This antibody Fv was designed against a lipoyl-binding domain-containing protein from Bacillota, a member of a family whose domains typically carry a lipoyl group on a lysine. Everything below, structures and binding effects alike, was computed; nothing was measured at the bench.

Target sequence: MMVEVQVPMIGQSGMDVKIEVWLAEEGAHIEKGEPLYELSNEKLNQEIESPATGILVKILVPEGETVAVGDILAHIEE

Starting design, heavy chain (HC) and light chain (LC): VH: QVQLKESGPGLVAPSQSLSITCTVSGFSLTDYNVHWVRQPPGKGLEWLGIIKVLDEIYYDSALMSRLSISKDNSKSQVFLKMNSLQSTDTAMYYCASRSVRLRNLEDYWGQGTLVTVSA VL: DVLMTQTPLSLPVSLGDQASISCRSSQILLKYGVETYPEWYLQKPGQSPKLLIYKNRQAHSGVPDRFSGSGSGTDFTLKISGVEAEDLGVYYCFQGSQSPYTFGGGTQLEIK

Here is the predicted structure of the unmutated complex.
Amino acid sequence: MMVEVQVPMIGQSGMDVKIEVWLAEEGAHIEKGEPLYELSNEKLNQEIESPATGILVKILVPEGETVAVGDILAHIEE
Amino acid sequence: QVQLKESGPGLVAPSQSLSITCTVSGFSLTDYNVHWVRQPPGKGLEWLGIIKVLDEIYYDSALMSRLSISKDNSKSQVFLKMNSLQSTDTAMYYCASRSVRLRNLEDYWGQGTLVTVSA
Amino acid sequence: DVLMTQTPLSLPVSLGDQASISCRSSQILLKYGVETYPEWYLQKPGQSPKLLIYKNRQAHSGVPDRFSGSGSGTDFTLKISGVEAEDLGVYYCFQGSQSPYTFGGGTQLEIK
């Protein structure tokens, strides 16, 4: 089953954030709740936990890109 | 305890083929990309290729026609084959692993195996 | 192919000195279209290379704080603040972003 990793709501809805760093490469086995990437905006930098356990099969949005809530960042294969 | 160990033929005649096996322990090949690197005696490091966790393979462009990398995850082994050996292929050959989890980055090298190409 | 050029080839120092090693790439290092940085390795005499610097930071907790990376674009520097005897060996910069991946030619750090 394919899980879409989406940008979560941080603060007010619709705020743009930047992918600060990915904490895994494609191919990594990731556990639900494990820190997977970091987001930042002007006020905070926050680790975001994986929503699923599985293989990170694709990263769609690289480090440094600005994203919005709901954007699909990656795919995890359960 | 993590270990990578290269096992190769030692002495090889020119024009023949080289096969090296990298046997890993202490981690799973499903969690690490593996590079092959060589070092001619008294010279610098030369990258040969990589096999990634999802089985993508990339090679040095000058050597790619002579190289083949493969792996068997169930045996914890990575293989390097090189055809048409010449004396300039004499080098210490290393396998090196890099974790695909980056929060606690892990980079492990074998001790290397010397391959001498001589008549 | 990306060429990585290191200078100097040999760097004699006294213990306690600051050392700086330069690495220049023949083009901006890009991974998925985004600028990135070389890695730095140390190979001590008789040993396999060990990773020191990743994304301009110490690669792991075992790397002493005296090592740091800097630079952007095509110009990169490894600095060692207060060289110790255990730091002697050959330093390599490495780009692992654009295939084929390439090492610099190496810089030998040695005691005067």
């Amino acid at each position: 089953m394919m899980v879409e990793v989406q940008v979560p709501m941080i603060g007010q809805s619709g705020m743009d954030v930047k992918i600060e760093v990915w904490l895994a490469e494609e191919g990594a086995h990731i556990e639900k709740g494990e820190p997977l990437y970091e987001l930042s905006n002007e006020k905070l930098n926050q680790e975001i936990e994986s929503p699923a356990t599985g293989i990170l099969v694709k990263i769609l949005v690289p480090e440094g890109e600005t994203v919005a809530v709901g954007d699909i960042l990656a795919h995890i294969e359960e | 305890q993590v270990q990578l160990k290269e096992s190769g033929p030692g002495l090889v005649a020119p024009s023949q083929s080289l096969s090296i096996t990298c046997t890993v322990s202490g981690f799973s090949l499903t969690d690490y990309n593996v590079h092959w690197v060589r070092q001619p005696p008294g010279k610098g490091l030369e990258w040969l290729g990589i096999i990634k966790v999802l089985d993508e393979i990339y090679y040095d462009s000058a050597l790619m026609s002579r190289l083949s990398i493969s792996k068997d995850n169930s045996k914890s082994q990575v293989f390097l084959k090189m055809n048409s050996l010449q004396s300039t292929d004499t080098a210490m050959y290393y396998c090196a692993s890099r974790s695909v989890r980056l929060r606690n980055l892990e980079d492990y090298w074998g001790q290397g195996t010397l391959v001498t190409v001589s008549a | 192919d990306v060429l990585m050029t290191q200078t100097p080839l040999s760097l004699p120092v006294s213990l306690g000195d600051q050392a700086s090693i330069s690495c220049r790439s023949s083009q901006i290092l890009l991974k998925y279209g985004v600028e990135t940085y070389p890695e730095w390795y140390l190979q001590k005499p008789g040993q396999s290379p060990k990773l020191l610097i990743y994304k301009n930071r110490q690669a792991h907790s075992g790397v002493p704080d005296r090592f740091s990376g800097s630079g952007s674009g095509t110009d990169f520097t490894l600095k060692i603040s207060g060289v110790e005897a255990e730091d002697l060996g050959v330093y390599y910069c490495f780009q692992g972003s654009q295939s084929p991946y390439t090492f610099g030619g190496g810089t030998q750090l040695e005691i005067k």

Residues are numbered sequentially along each chain. The chemical problem is a surface crowded with glutamates. The target's E25, E26, E34, E38, E47, E63 and E65 all lie at or near the site, with small or greasy residues such as L23, A24, G27, A28 and P62 between them. A binder has to answer the negative charge while still filling the patches that offer only shape and grease.

In the starting model, HC L54 and V53 touched the target's G27. In CDR-H3, HC V100 and L102 made backbone hydrogen bonds to E25 and L23, while HC R101 and R103 formed salt bridges with E34 and E47. On the light chain, Y32 and V34 leaned on P62, and K55 paired with E63.

The first step combined two mutations, HC L54F in CDR-H2 and LC Y32W in CDR-L1. Predicted affinity decreased sharply, and the parent stayed as it was. HC L54 had rested on the target's E26 and G27, and LC Y32 on P62. The model of the variant was too uncertain to show what replaced those contacts. Both new side chains are bulky aromatics, so crowding is a possible reason, but the pair can't be separated.

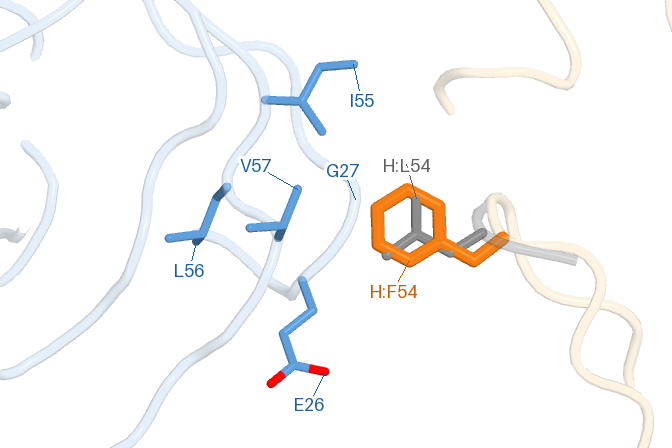
HC L54F near the target's E26, G27, I55, L56 and V57, with the old side chain in gray, the new one in orange and the target in blue. The close-ups each come from a single predicted structure, whose polar contacts are dashed; the text counts only contacts that most of the models share.

The second step paired HC L54W with LC K31R, a swap of one positive residue for another in CDR-L1. This variant too was predicted to bind far worse, and the parent was kept. LC K31 had only grazed the target's E25, whereas HC L54 had real contacts with E26 and G27. Tryptophan is much larger than leucine and may not have fitted, though again the model gave no reliable pose to check.

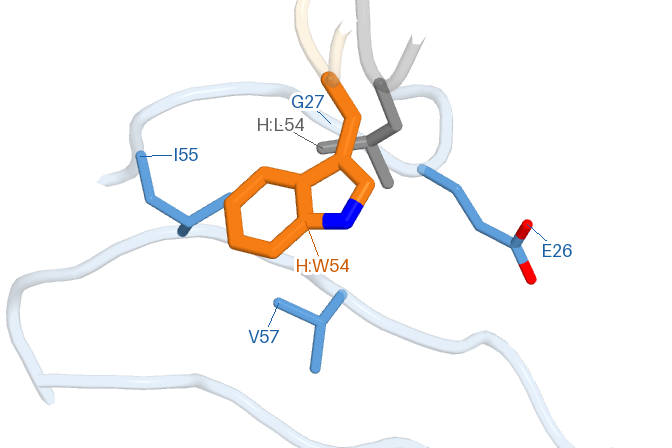
HC L54W near the target's E26, G27, I55 and V57.

The third step tested a single mutation at the same heavy-chain position, L54S. It was predicted to bind worse, though not as drastically, and the parent was unchanged. Serine lost the contacts with the target's E26 and G27, and LC Y32 touching E26 didn't make up for them. The likely reason is that serine is too small and polar to replace leucine's greasy contact.

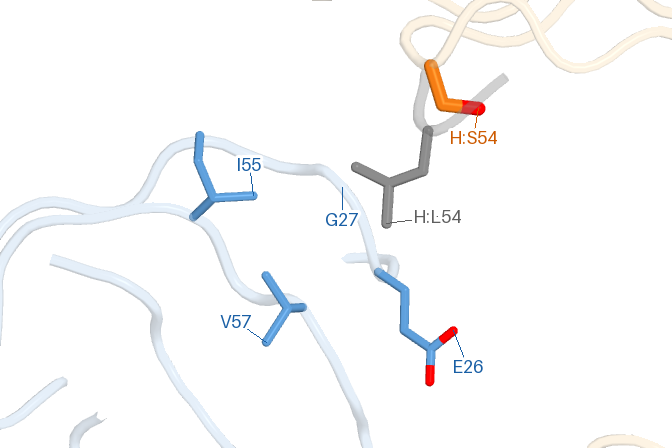
HC L54S near the target's E26, G27, I55 and V57.

Next came HC D31I in CDR-H1 together with HC L102F in CDR-H3. Predicted affinity fell by a large margin, so neither mutation was carried forward. HC D31 had no steady contact with the target, while HC L102 touched L23, A24 and E25 and bonded to L23 through its backbone. Phenylalanine's extra size may have disturbed that spot, but the variant's pose was unclear and the two mutations weren't tested apart.

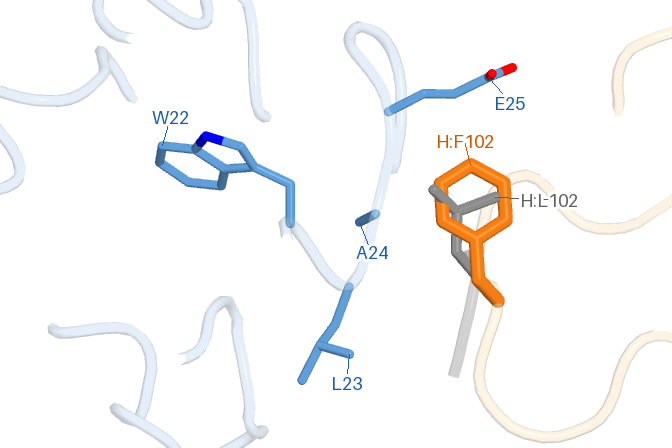
HC L102F near the target's W22, L23, A24 and E25.

The fifth step put arginine at the same place, HC L102R, alongside LC G96S in CDR-L3. The result was a large predicted loss, and the parent stood. LC G96 had no steady contact with the target. HC L102 sat against L23 and A24, where a long charged side chain would probably be a poor match, even with E25 close by.

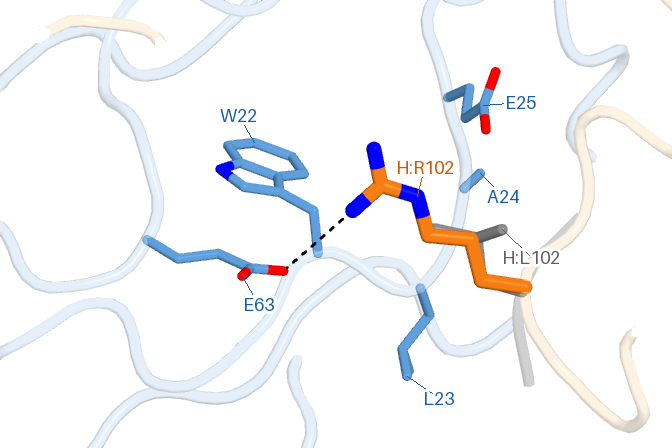
HC L102R near the target's W22, L23, A24, E25 and E63.

HC L102R returned in the sixth step, this time with HC L54T. The pair was predicted to bind much worse than the parent, which was retained. Both leucines had supplied greasy contacts, one on the target's E26 and G27, the other on L23, A24 and E25. Replacing both with polar or charged side chains plausibly cost that packing, but no trustworthy pose showed how.

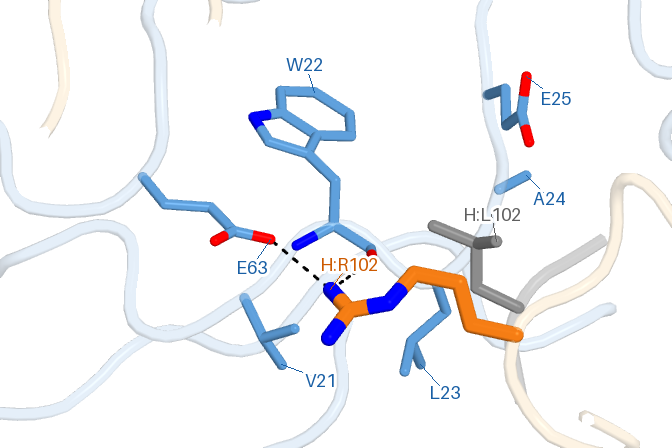
HC L102R near the target's V21, W22, L23, A24, E25 and E63.

The seventh step was a single mutation in CDR-H3, HC R101K. Predicted affinity increased, and lysine became part of the parent. Like arginine, it kept the salt bridge with the target's E34 and the hydrogen bond to the backbone of H29. Both residues carry a positive charge, which explains why the contacts survived, but not why lysine came out ahead.

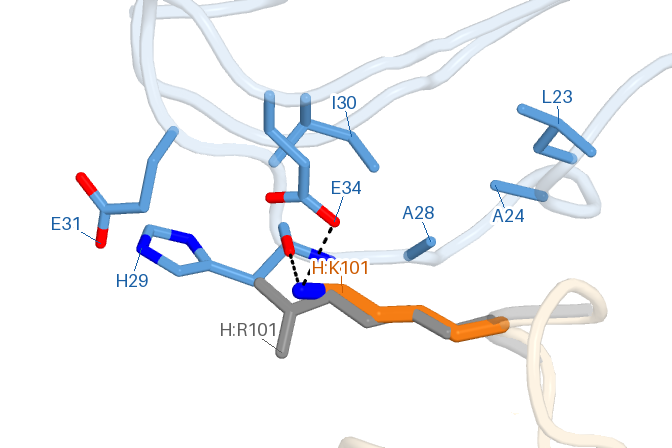
HC R101K near the target's L23, A24, A28, H29, I30, E31 and E34.

Two more CDR-H3 positions changed together in the eighth step: HC V100T and HC R103M. The variant was predicted to bind worse, and the parent held. Threonine kept valine's contacts with the target's E25 and A28, including the backbone hydrogen bond to E25. Methionine touched L23 but gave up arginine's salt bridge with E47. Losing a positive charge beside a glutamate is the more likely cause, though the step didn't isolate it.

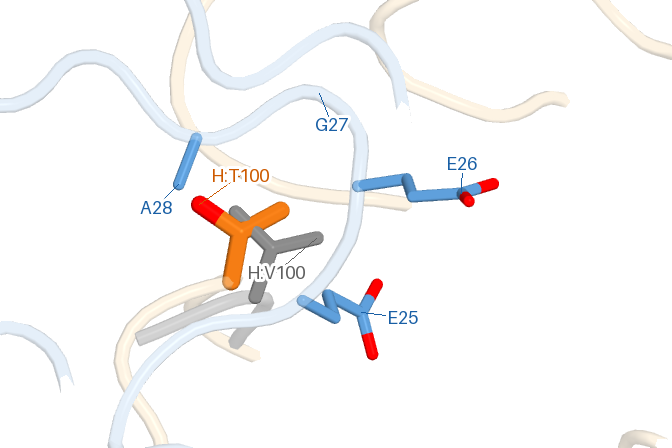
HC V100T near the target's E25, E26, G27 and A28.

The ninth step joined HC N104P, at the end of the CDR-H3 contact region, with LC V34H in CDR-L1. Predicted affinity increased, and both mutations entered the parent. HC position 104 had no steady target contact before or after. LC V34 had touched the target's P62, E63 and E65; histidine touched G64 and E65 and added a hydrogen bond to E65. HC R103 also gained a salt bridge with E38. A polar side chain facing a glutamate is a plausible gain, but the proline's share is unknown.

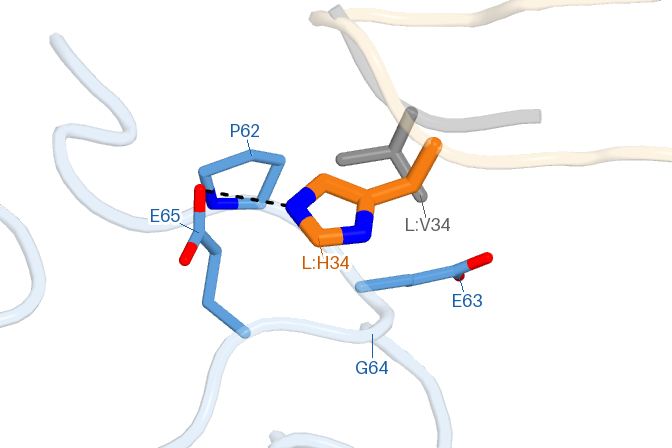
LC V34H near the target's P62, E63, G64 and E65.

Three mutations were combined in the tenth step: HC L54E, HC V100F and LC Y32F. The predicted loss was large, and the parent remained. HC L54 had rested on the target's E26 and G27, HC V100 on E25 and A28, and LC Y32 on P62. Glutamate near E26 would be expected to repel, but the pose was unreliable and any of the three could have contributed.

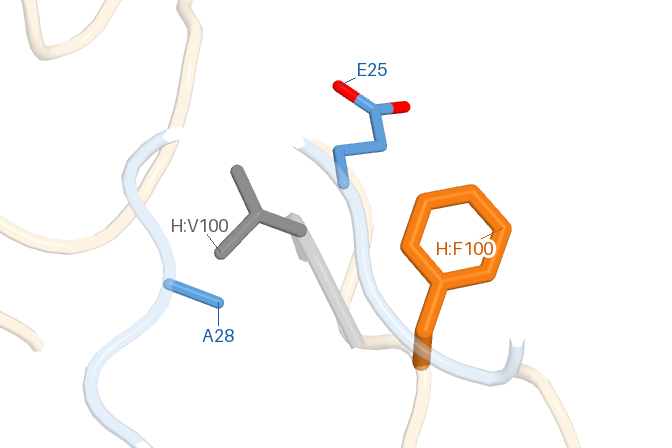
HC V100F, laid onto the earlier design's pose, near the target's E25 and A28.

The eleventh step moved to the light chain, with Q58K in CDR-L2 and S97A in CDR-L3. Predicted affinity was about the same, and the parent was left alone. Neither position had a steady contact with the target before or after, which fits the flat result.

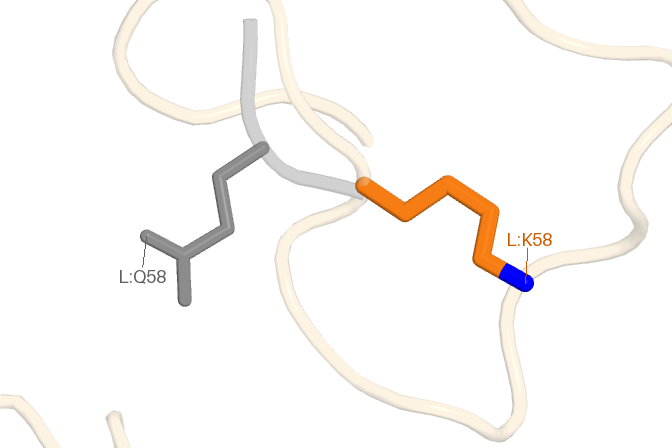
LC Q58K, with no target residue close enough to be drawn.

LC Q58K was then tried by itself. It too was predicted to bind about as well as the parent, which didn't change. Lysine still made no steady contact with the target. HC D31 picked up a hydrogen bond to the target's H29, without any clear benefit in the prediction.

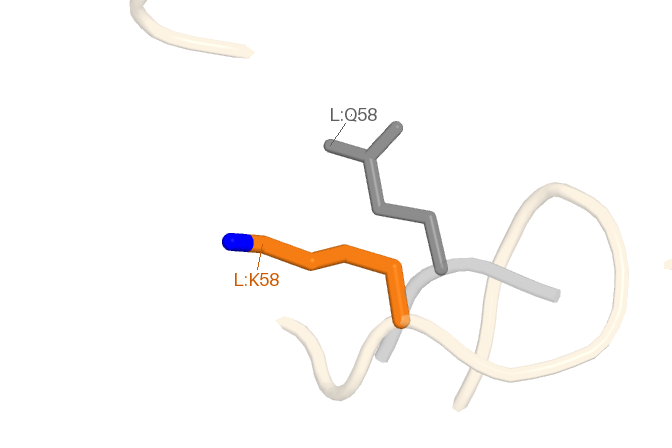
LC Q58K on its own, with no target residue close enough to be drawn.

In the next step, HC R103Y was paired with LC H34T. Predicted affinity decreased, and the parent was kept. HC R103 had bridged the target's E38 and E47 and touched L23; tyrosine kept only a slight contact with L23. LC T34 still hydrogen-bonded to E65 and moved onto P62. The missing positive charge at HC 103 is the likelier reason, although the two mutations came together.

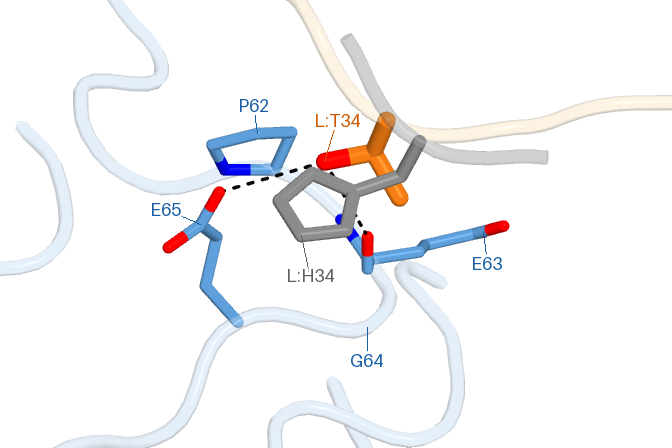
LC H34T near the target's P62, E63, G64 and E65.

LC G96S, seen earlier alongside another mutation, was now tested alone. The prediction showed essentially no change, so the parent stayed put. Neither glycine nor serine had a steady contact with the target at this CDR-L3 position, so a neutral result is unsurprising.

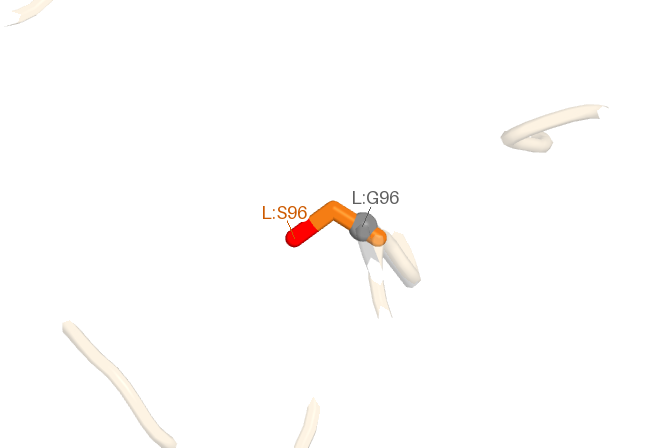
LC G96S, with no target residue close enough to be drawn.

Another step changed three light-chain positions: Y32R, Q58K and S97A. This variant was predicted to bind better, and all three mutations joined the parent. LC R32 kept tyrosine's contact with the target's P62 and added a hydrogen bond to the backbone of I59. The other two positions still had no steady contact, and as a pair they had made no difference on this same parent. That points to Y32R as the probable source of the gain.

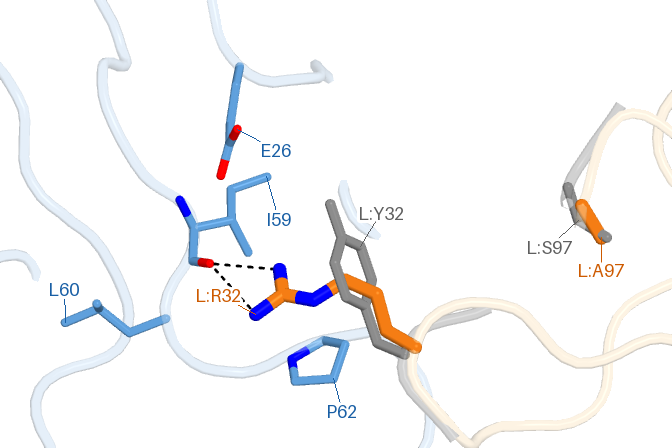
LC Y32R and S97A near the target's E26, I59, L60 and P62.

HC R103Y came back with two light-chain mutations, H34R and K58P. The combination was predicted to bind far worse, and the parent was retained. LC R34 looked rich in contacts, with a salt bridge to the target's E65 and hydrogen bonds to the backbone of E63 and G64. HC Y103, however, lost the salt bridges with E38 and E47, and HC N33 lost its hydrogen bond to E25. Lost charge pairing at HC 103 may have outweighed the gains, but the contacts don't settle it.

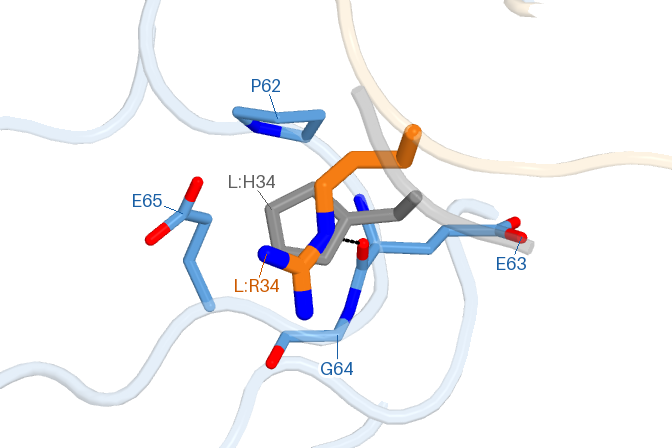
LC H34R near the target's P62, E63, G64 and E65.

The following step was a single CDR-H1 mutation, HC N33D. Predicted affinity decreased, and asparagine stayed in the parent. HC N33 had hydrogen-bonded to the target's E25; aspartate instead placed a negative charge near that glutamate. Repulsion is the likely reason, and a new salt bridge between LC R32 and E26 didn't offset it.

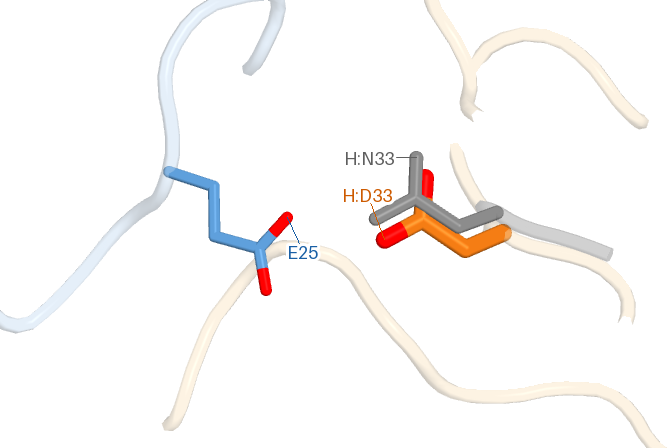
HC N33D near the target's E25.

That left the parent from the Y32R, Q58K and S97A step as the best design. It carries HC R101K and N104P with LC Y32R, V34H, Q58K and S97A, and is predicted to bind far better than the starting design.

Best design, heavy and light chains: VH: QVQLKESGPGLVAPSQSLSITCTVSGFSLTDYNVHWVRQPPGKGLEWLGIIKVLDEIYYDSALMSRLSISKDNSKSQVFLKMNSLQSTDTAMYYCASRSVKLRPLEDYWGQGTLVTVSA VL: DVLMTQTPLSLPVSLGDQASISCRSSQILLKRGHETYPEWYLQKPGQSPKLLIYKNRKAHSGVPDRFSGSGSGTDFTLKISGVEAEDLGVYYCFQGAQSPYTFGGGTQLEIK

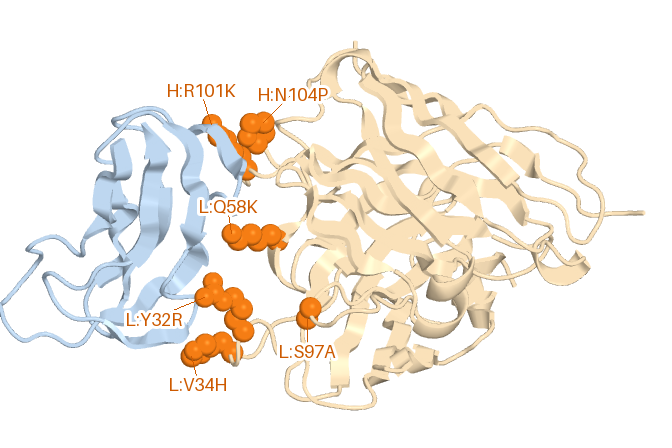
The whole final complex, with the target pale blue, the binder pale orange and the side chains that differ from the start as orange spheres.

What this target seems to want, first of all, is positive charge placed where its glutamates cluster. The predictions favor lysine at HC 101, facing E34, and arginine at HC 103, facing E38 and E47. Every step that removed HC R103 was predicted to bind worse, though always in company with other mutations. LC K55, paired with E63, was never varied.

Charge isn't welcome everywhere. HC 54, against E26 and G27, is best left as leucine: serine alone was worse, and the larger, polar or acidic replacements all failed in combinations. HC 102, against L23, also favors leucine, since phenylalanine and arginine both came with large predicted losses, again never alone. HC 100 has less clear evidence, because threonine and phenylalanine were each tested only alongside other mutations.

At HC 33, a neutral side chain that can hydrogen-bond to E25 is preferred, and a negative one is best avoided. On the light chain, the predictions favor arginine at position 32, near I59 and P62, and histidine at position 34, beside E65, with some doubt because neither was tested alone. LC 58, 96 and 97 don't touch the target, and the neutral results for Q58K and G96S alone, and for Q58K with S97A, suggest there is little to gain there.